Reshaping a nanobody against an oxidized purine nucleoside triphosphate hydrolase

The target was an oxidized purine nucleoside triphosphate hydrolase from Mirini, and the chain used may be only one domain of that protein.

Target sequence: MRILRSSIVLVKKDGHFLLGYNKRGFSRDKWTGFGGVVQPKEDLKMCALRNTREQCGLTLEKLEKVGKIEVKFAGVQELVQMHIFVSDTFTGELKETKDMKPMWFPGREIPYKTMWADVNYWLPPIVEGKKIKGFFVYQNEALIYQDLNTDAFNNTRFPRPRNHVPVRGILSR

Starting nanobody sequence: QVQLQESGGGLVQAGGSLRLSCAASGNTTLSIYTGWYRQAPGKEREFVAAIDFLGTTDYADSVKGRFTISRDNAKNTVYLQMNSLKPEDTAVYYCASGFGLYWGQGTQVTVSS

Backbone model:
Amino acid sequence: MRILRSSIVLVKKDGHFLLGYNKRGFSRDKWTGFGGVVQPKEDLKMCALRNTREQCGLTLEKLEKVGKIEVKFAGVQELVQMHIFVSDTFTGELKETKDMKPMWFPGREIPYKTMWADVNYWLPPIVEGKKIKGFFVYQNEALIYQDLNTDAFNNTRFPRPRNHVPVRGILSR
Amino acid sequence: QVQLQESGGGLVQAGGSLRLSCAASGNTTLSIYTGWYRQAPGKEREFVAAIDFLGTTDYADSVKGRFTISRDNAKNTVYLQMNSLKPEDTAVYYCASGFGLYWGQGTQVTVSS
């Protein structure tokens, strides 16, 4: 199993989150944070800064790590290990590029329906100021397994019915 | 580590066709996202085409309608069918996966007028 170490940045200001509409690439036609796979000779922080500058024009001055997820695709020998950061301290002017159109969304208006399915599980707790760890499995386009833990509230109180996989709590939403 | 091997390059007359192959070692599924890039002498490497594990494709504007990327999961191979070739398509063509982490050695494509 090859691990693709990556970063994603959620830029926030005044209760709003900055997302990018992907015009091409793997996430084409979806809204995402700013990110990519860590390249040779860079660490996670350098990766986060590089991708944010390239994708929306902003220079981040502060990063807070708020989570880590791992995403597996059935039948694929690559696992995406995504380190999730938030930044509220940045300079520069937003730029639309040929690859991405940035836009601010109020936290309650995040366009989950046009984002990757795993985002529905891990982004809401982050919007609420929590930190998360998660594991997700896709079969083709469908999410067939999810496991999410948060550290800002008690862990889930109810196991999932099928087995002893980690559970999400009714109250964690 | 992923090892990528390109093949199928060569010399062809303008208007002709070539089919490039990118074989990955070890697995029945090539990658989440596999792309073709090219570099002509004195120019920077540029995007040509890509395909993801779902079969969704993307193309540079300069090759749309002439090039087709496809995948054969049983052979762990990604193909670039290049039709209506032009002298400006002359370049070393590279296969890449892992979002820039893994690259093949490249295969030369030369299109004569």

The site combined strands and loops. The target's strands supplied Arg2, Leu4, Val37, Phe73, Glu78, Val80 and Tyr138, while its loops supplied Arg24 to Phe26, Arg28, Val38 to Pro40, Ala74 to Gln77, Asn140 and Glu141. Residues are numbered sequentially along each chain, not by an antibody scheme.

Every structure and effect described here came from computational prediction of the binding interface, not from measurement. All swaps were in the nanobody, and each variant was compared with the parent, the best design up to that point.

1. We begin in CDR2 with Thr56Ser, which was predicted to be neutral. Threonine had made no lasting contact, whereas serine hydrogen-bonded to the target's Arg28, and the binder's Ile32 picked up the target's Val76. An exposed hydrogen bond competes with water, which may be why it brought no gain. The parent was kept.

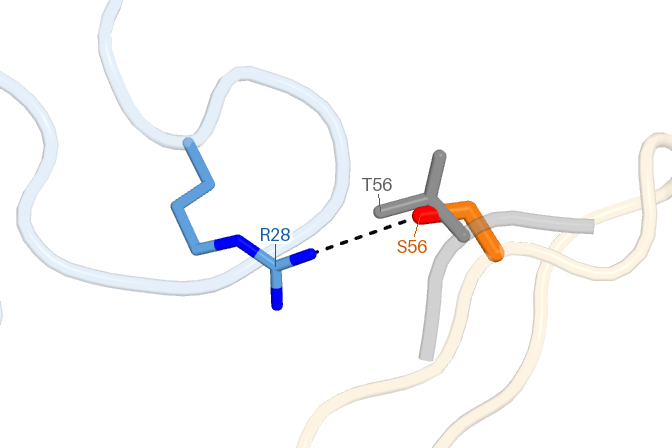
Thr56Ser beside the target's Arg28, with the old side chain in gray, the new one in orange and target residues in blue. Here and below, any dashes link polar atoms that lie close in one sampled model; the text follows the consensus of the predictions, so the two can differ.

2. With Leu101Phe, in CDR3, predicted binding was about the same. Leucine had rested on the target's Val37, and the larger ring reached Val38, Gln39 and Pro40 as well. However, the binder's Phe99 lost its backbone hydrogen bond to Gln39, so gain and loss may have cancelled. The swap was not carried forward.

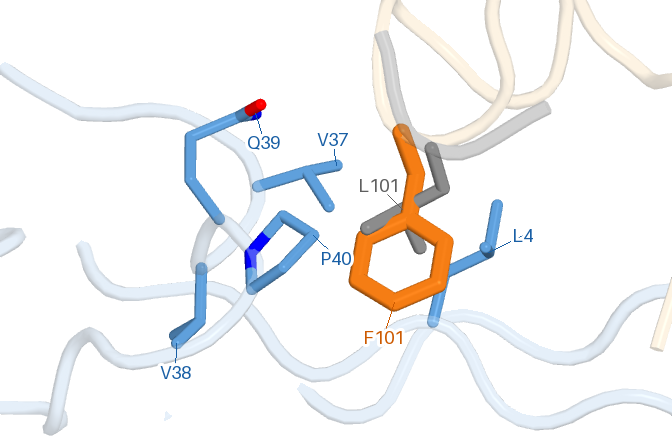
Leu101Phe with the target's Leu4, Val37, Val38, Gln39 and Pro40.

3. Phe53Thr, in CDR2, made predicted binding weaker. The ring had lain against the target's Phe26, Phe73, Val76 and Asn140, and threonine held on to Val76 alone. The binder's Leu54 gained the target's Phe73 and Trp116, and its Leu30 gained a backbone hydrogen bond to Arg2, but these did not compensate. A short, polar side chain probably covered too little of this aromatic patch, and the parent stayed.

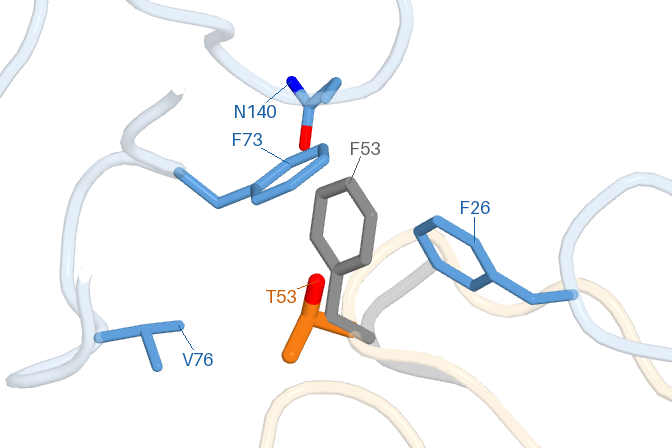
Phe53Thr with the target's Phe26, Phe73, Val76 and Asn140.

4. At the end of CDR3, Tyr102Val was predicted to be neutral. Tyrosine had packed against the target's Arg2, which valine only grazed. The binder's Ser97 now hydrogen-bonded to that arginine, and its Leu101 moved from the target's Val37 to Arg2 and Leu4. Meanwhile, the binder's Val2 lost Arg2 and its Tyr33 lost Gly25. The contacts seemed to be redistributed without net profit, and the parent was unchanged.

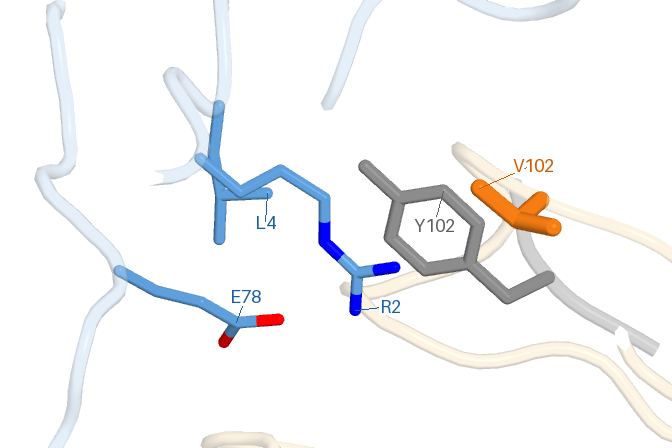
Tyr102Val with the target's Arg2, Leu4 and Glu78.

5. For Phe99Leu, also in CDR3, predicted binding was stronger. Leucine packed against the same target residues as phenylalanine: Leu4, Phe26 and Val37. The backbone hydrogen bond to the target's Gln39 passed from position 99 to the binder's Gly100. The contacts alone did not explain the gain, though a smaller, more flexible side chain may have seated the loop better on this hydrophobic surface. This variant became the parent.

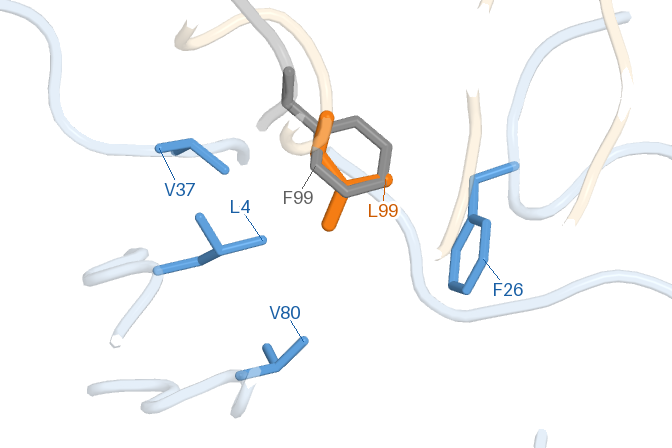
Phe99Leu with the target's Leu4, Phe26, Val37 and Val80.

6. Ser31Asp + Phe53Leu + Thr57Val + Asp58Gly was predicted to be strongly deleterious. No reliable binding pose emerged, so we can reason only from the parent. There, Ser31 in CDR1 hydrogen-bonded to the target's Glu78, which an aspartate might repel. In CDR2, Phe53 covered the target's Phe73, Val76 and Asn140, Thr57 brushed Arg28, and Asp58 formed a salt bridge with Arg28 that glycine could not make. No single swap could be blamed, and all were dropped.

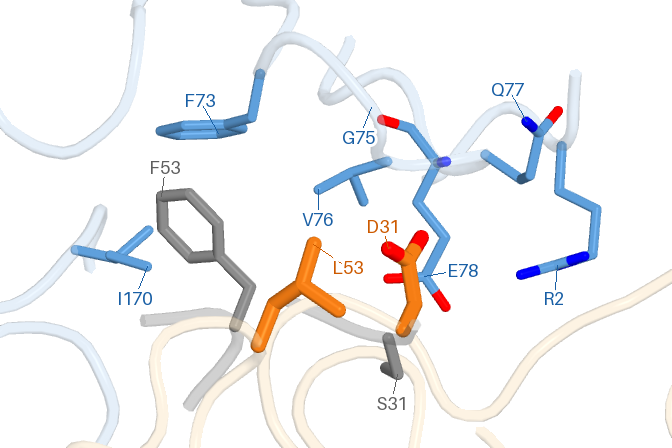
Phe53Leu and Ser31Asp, laid onto the parent's pose, near the target's Arg2, Phe73, Val76 and Glu78.

7. Phe53Tyr left predicted binding essentially unchanged. Tyrosine kept the target's Phe73 and Val76, added Phe26, and replaced packing on Asn140 with a hydrogen bond to its backbone. Set beside the threonine result, this suggested that the ring mattered and the hydroxyl was merely tolerated. The parent retained phenylalanine.

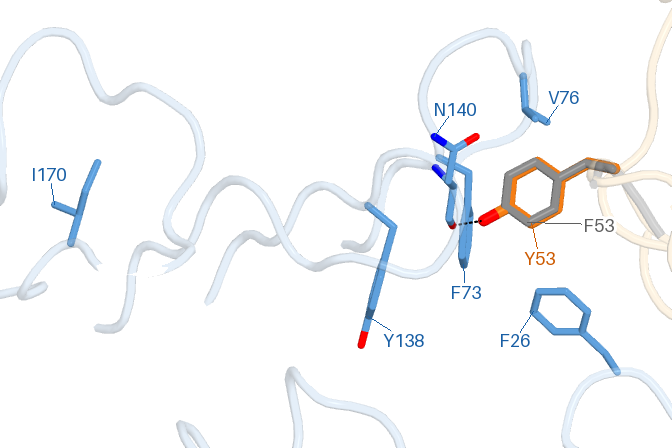
Phe53Tyr with the target's Phe26, Phe73, Val76, Tyr138 and Asn140.

8. In CDR1, Leu30Ile was predicted to be neutral. Leucine had packed on the target's Val76, while isoleucine only skimmed Val76 and Gln77. Loosening this contact cost nothing evident, so the side chain probably contributed little. The parent stood.

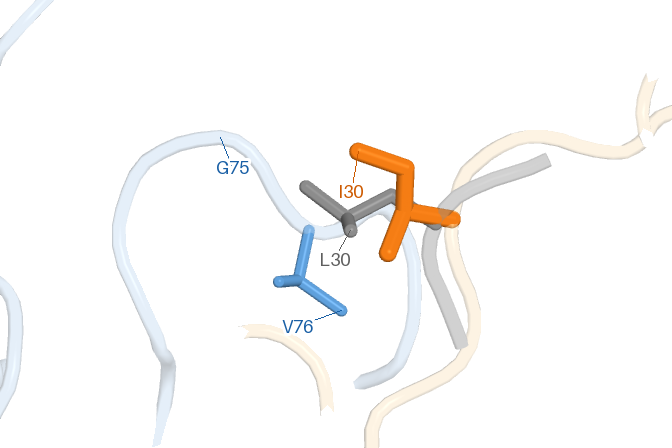
Leu30Ile beside the target's Gly75 and Val76.

9. With Leu30Tyr + Ser31Tyr + Phe53Leu + Leu99Phe, predicted binding was much weaker, and the nanobody could not be placed with confidence. Bulky rings replaced the binder residues that had met the target's Val76 and Glu78, and position 53 lost the ring that had covered Phe73. The last swap undid the earlier beneficial change against the target's Leu4, Phe26 and Val37. Their separate costs could not be told apart, and the variant was discarded.

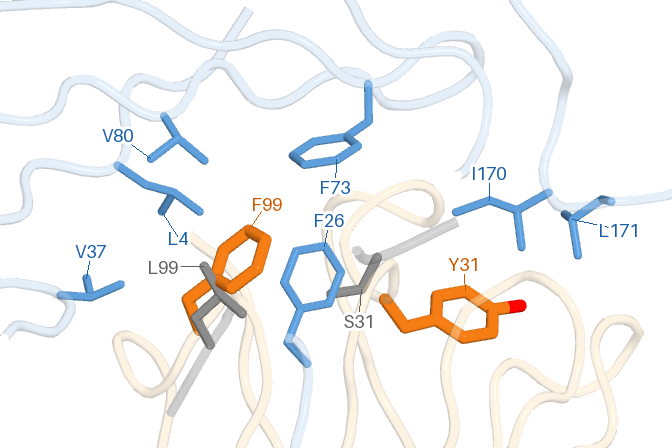
Leu99Phe and Ser31Tyr with the target's Leu4, Phe26, Val37, Phe73 and Val80.

10. Thr56Ser, now on the Leu99 parent, was again predicted to be neutral. Threonine had no persistent partner, and this time serine made only glancing contact with the target's Arg28. The earlier hydrogen bond thus looked incidental, and the swap was not adopted.

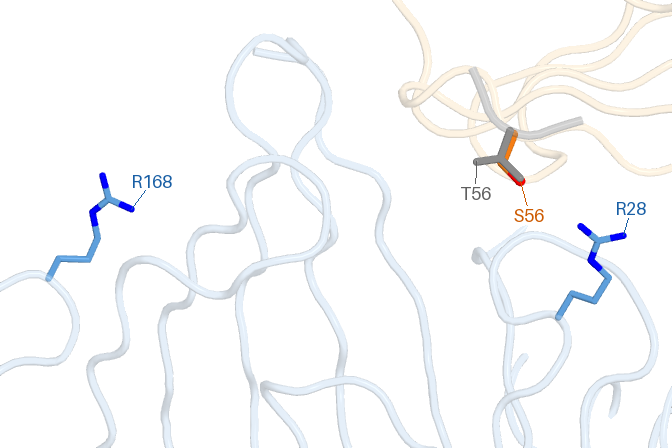
Thr56Ser with the target's Arg28 and Arg168.

11. Asp58Lys, in CDR2, was predicted to be severely deleterious, leaving no trustworthy pose. Aspartate had packed against the target's Arg28 and formed a salt bridge with it, and in the starting design it had paired with Arg24 too. Lysine presumably both removed that attraction and brought a positive charge up to an already positive loop. Here the damage could be traced to one position, and the parent kept Asp58.

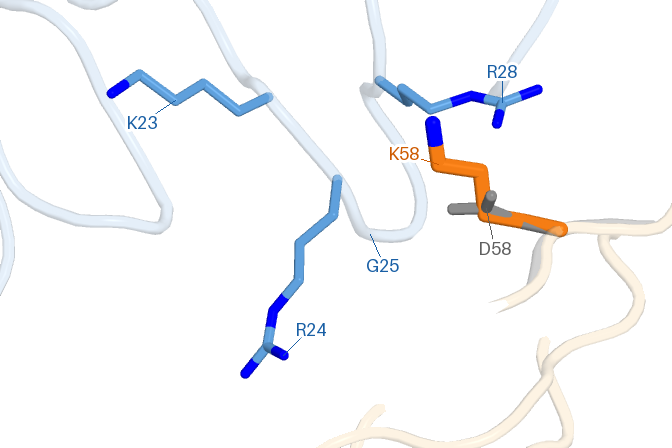
Asp58Lys, laid onto the parent's pose, with the target's Lys23, Arg24, Gly25 and Arg28.

12. Leu30Arg + Phe53Asn + Leu54Thr + Thr57Ile gave far weaker predicted binding, with no dependable pose. In the parent, Leu30 had touched the target's Val76, Phe53 had covered Phe73, Val76 and Asn140, Leu54 had lain on Asn140 and Glu141, and Thr57 had grazed Arg28. Making positions 30, 53 and 54 polar together plausibly stripped away too much hydrophobic packing, although no swap was isolated. None was kept.

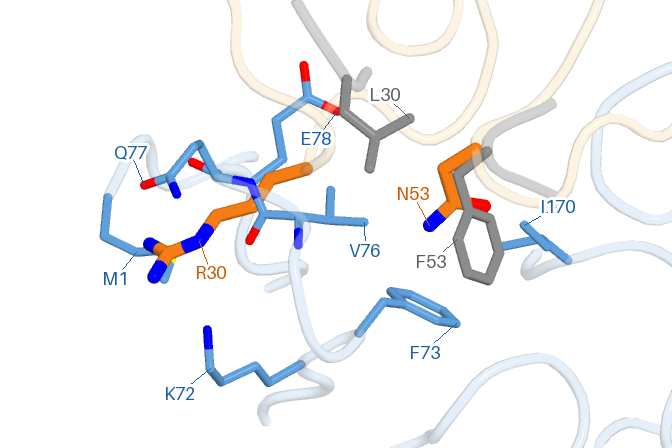
Phe53Asn and Leu30Arg, laid onto the parent's pose, near the target's Phe73, Val76, Gln77 and Glu78.

13. Predicted binding held steady with Leu30Phe. The ring made only slight contact with the target's Val76, where leucine had packed, and the binder's Ile32 traded its packing on Glu78 for Val76. Like isoleucine, phenylalanine suggested that position 30 was indifferent to the exact hydrophobic shape. The parent remained.

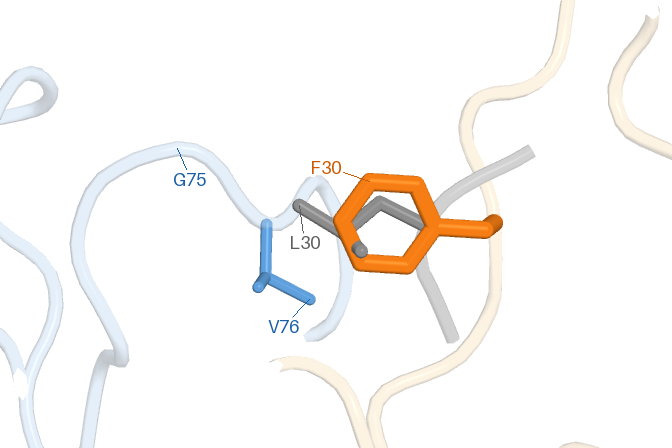
Leu30Phe beside the target's Gly75 and Val76.

14. Leu30Val + Ser31Arg + Leu101Ile + Tyr102Val was predicted to be highly deleterious, and no credible arrangement of the complex was found. The original residues had met the target's Val76, Glu78, Val37 and Arg2, respectively. Tyr102Val alone had been neutral in the starting design, and positions 30 and 101 had each accepted another hydrophobic residue. That made Ser31Arg a suspect, perhaps too long despite a charge complementary to Glu78, but this was unproven. The variant was set aside.

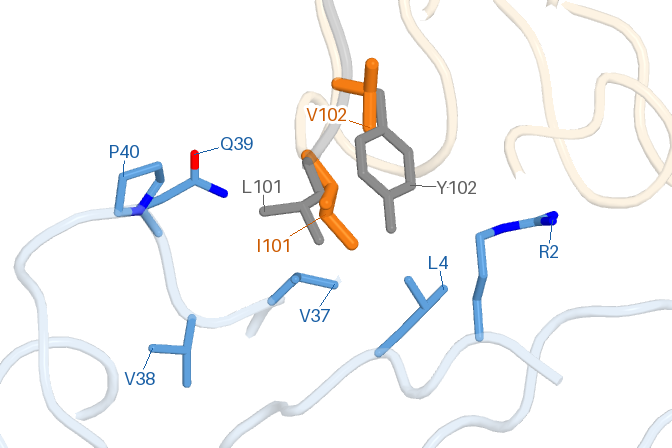
Leu101Ile and Tyr102Val, laid onto the parent's pose, with the target's Arg2, Leu4 and Val37 to Pro40.

15. Thr29Gly + Phe53Tyr + Gly55Asp + Thr56Ser was predicted to be beneficial. Thr29 in CDR1 had lacked a steady partner, but Gly29 hydrogen-bonded through its backbone to the target's Arg2. The backbones of the binder's Thr28 and Leu30 joined in, and its Asn27 packed against the same arginine. In CDR2, Tyr53 covered the target's Phe26, Phe73 and Val76, while positions 55 and 56 made no lasting contact before or after. Glycine's flexibility may have let CDR1 wrap around Arg2, especially as Phe53Tyr and Thr56Ser had each been neutral alone. Still, neither Thr29Gly nor Gly55Asp was tested separately, so the credit belonged to the set, which was carried forward as the parent.

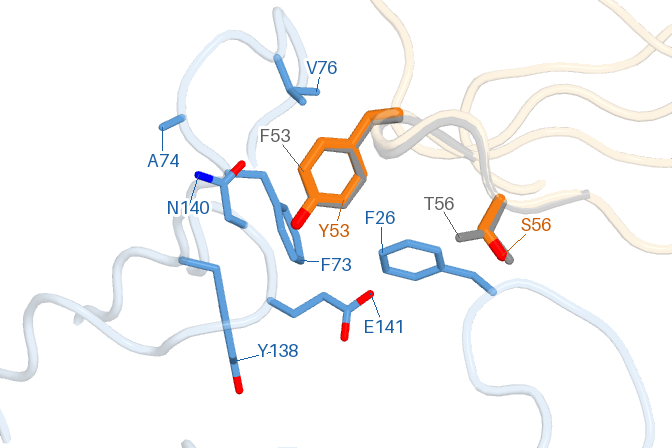
Phe53Tyr and Thr56Ser with the target's Phe26, Phe73, Val76, Tyr138, Asn140 and Glu141.

16. With Asn27Ile + Gly29Thr + Ser31His + Tyr53Asn, predicted binding was far weaker, and the pose was left uncertain. In the parent, Asn27 and Gly29 had made backbone hydrogen bonds to the target's Arg2, Ser31 had bonded to Glu78, and Tyr53 had covered Phe26, Phe73 and Val76. Branched side chains may have disturbed the CDR1 conformation just as the aromatic packing was removed, but the causes could not be separated. The parent was retained.

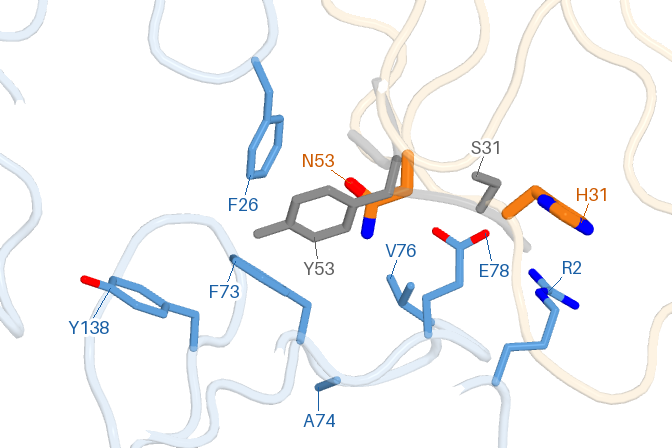
Tyr53Asn and Ser31His, laid onto the parent's pose, with the target's Arg2, Phe26, Phe73, Val76 and Glu78.

The best design overall was variant 15, which differed from the start by Thr29Gly + Phe53Tyr + Gly55Asp + Thr56Ser + Phe99Leu. Its predicted binding was much stronger than that of the starting nanobody, and its interface was modelled with confidence.

Final nanobody sequence: QVQLQESGGGLVQAGGSLRLSCAASGNTGLSIYTGWYRQAPGKEREFVAAIDYLDSTDYADSVKGRFTISRDNAKNTVYLQMNSLKPEDTAVYYCASGLGLYWGQGTQVTVSS

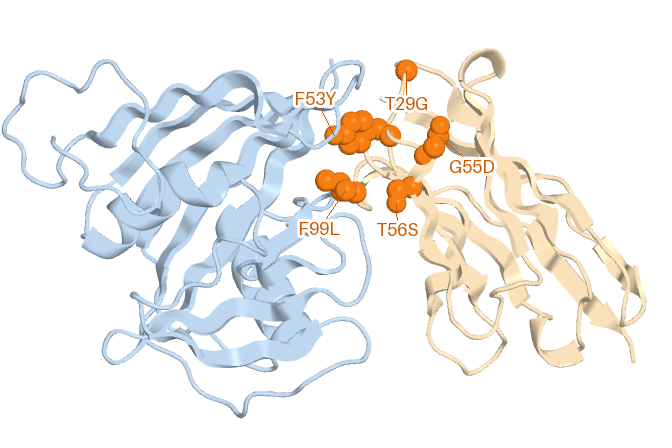
The whole final complex, with the target in pale blue, the binder in pale orange and the side chains that differ from the start as orange spheres.

So what did this target want from a binder? The predictions favored an aromatic ring at binder position 53 against the target's Phe26, Phe73 and Val76, and leucine over phenylalanine at 99 against Leu4, Phe26 and Val37. They favored aspartate at 58, facing Arg24 and Arg28. The best model also had the backbone of binder residues 27 to 30, with glycine at 29, gathered around the target's Arg2, and Ser31 hydrogen-bonded to Glu78. The binder's Ile32, Tyr33, Phe47 and Asp52 added packing around the target's Arg24 to Phe26, but were never varied.

Binder positions 30, 56, 101 and 102 tolerated the single swaps tried, with no predicted gain. The clearest things to avoid were a positive charge at 58 and a small polar residue at 53. The predictions also favored leaving Ser31 alone, though less certainly: every variant that replaced it fared much worse, but each carried other swaps too.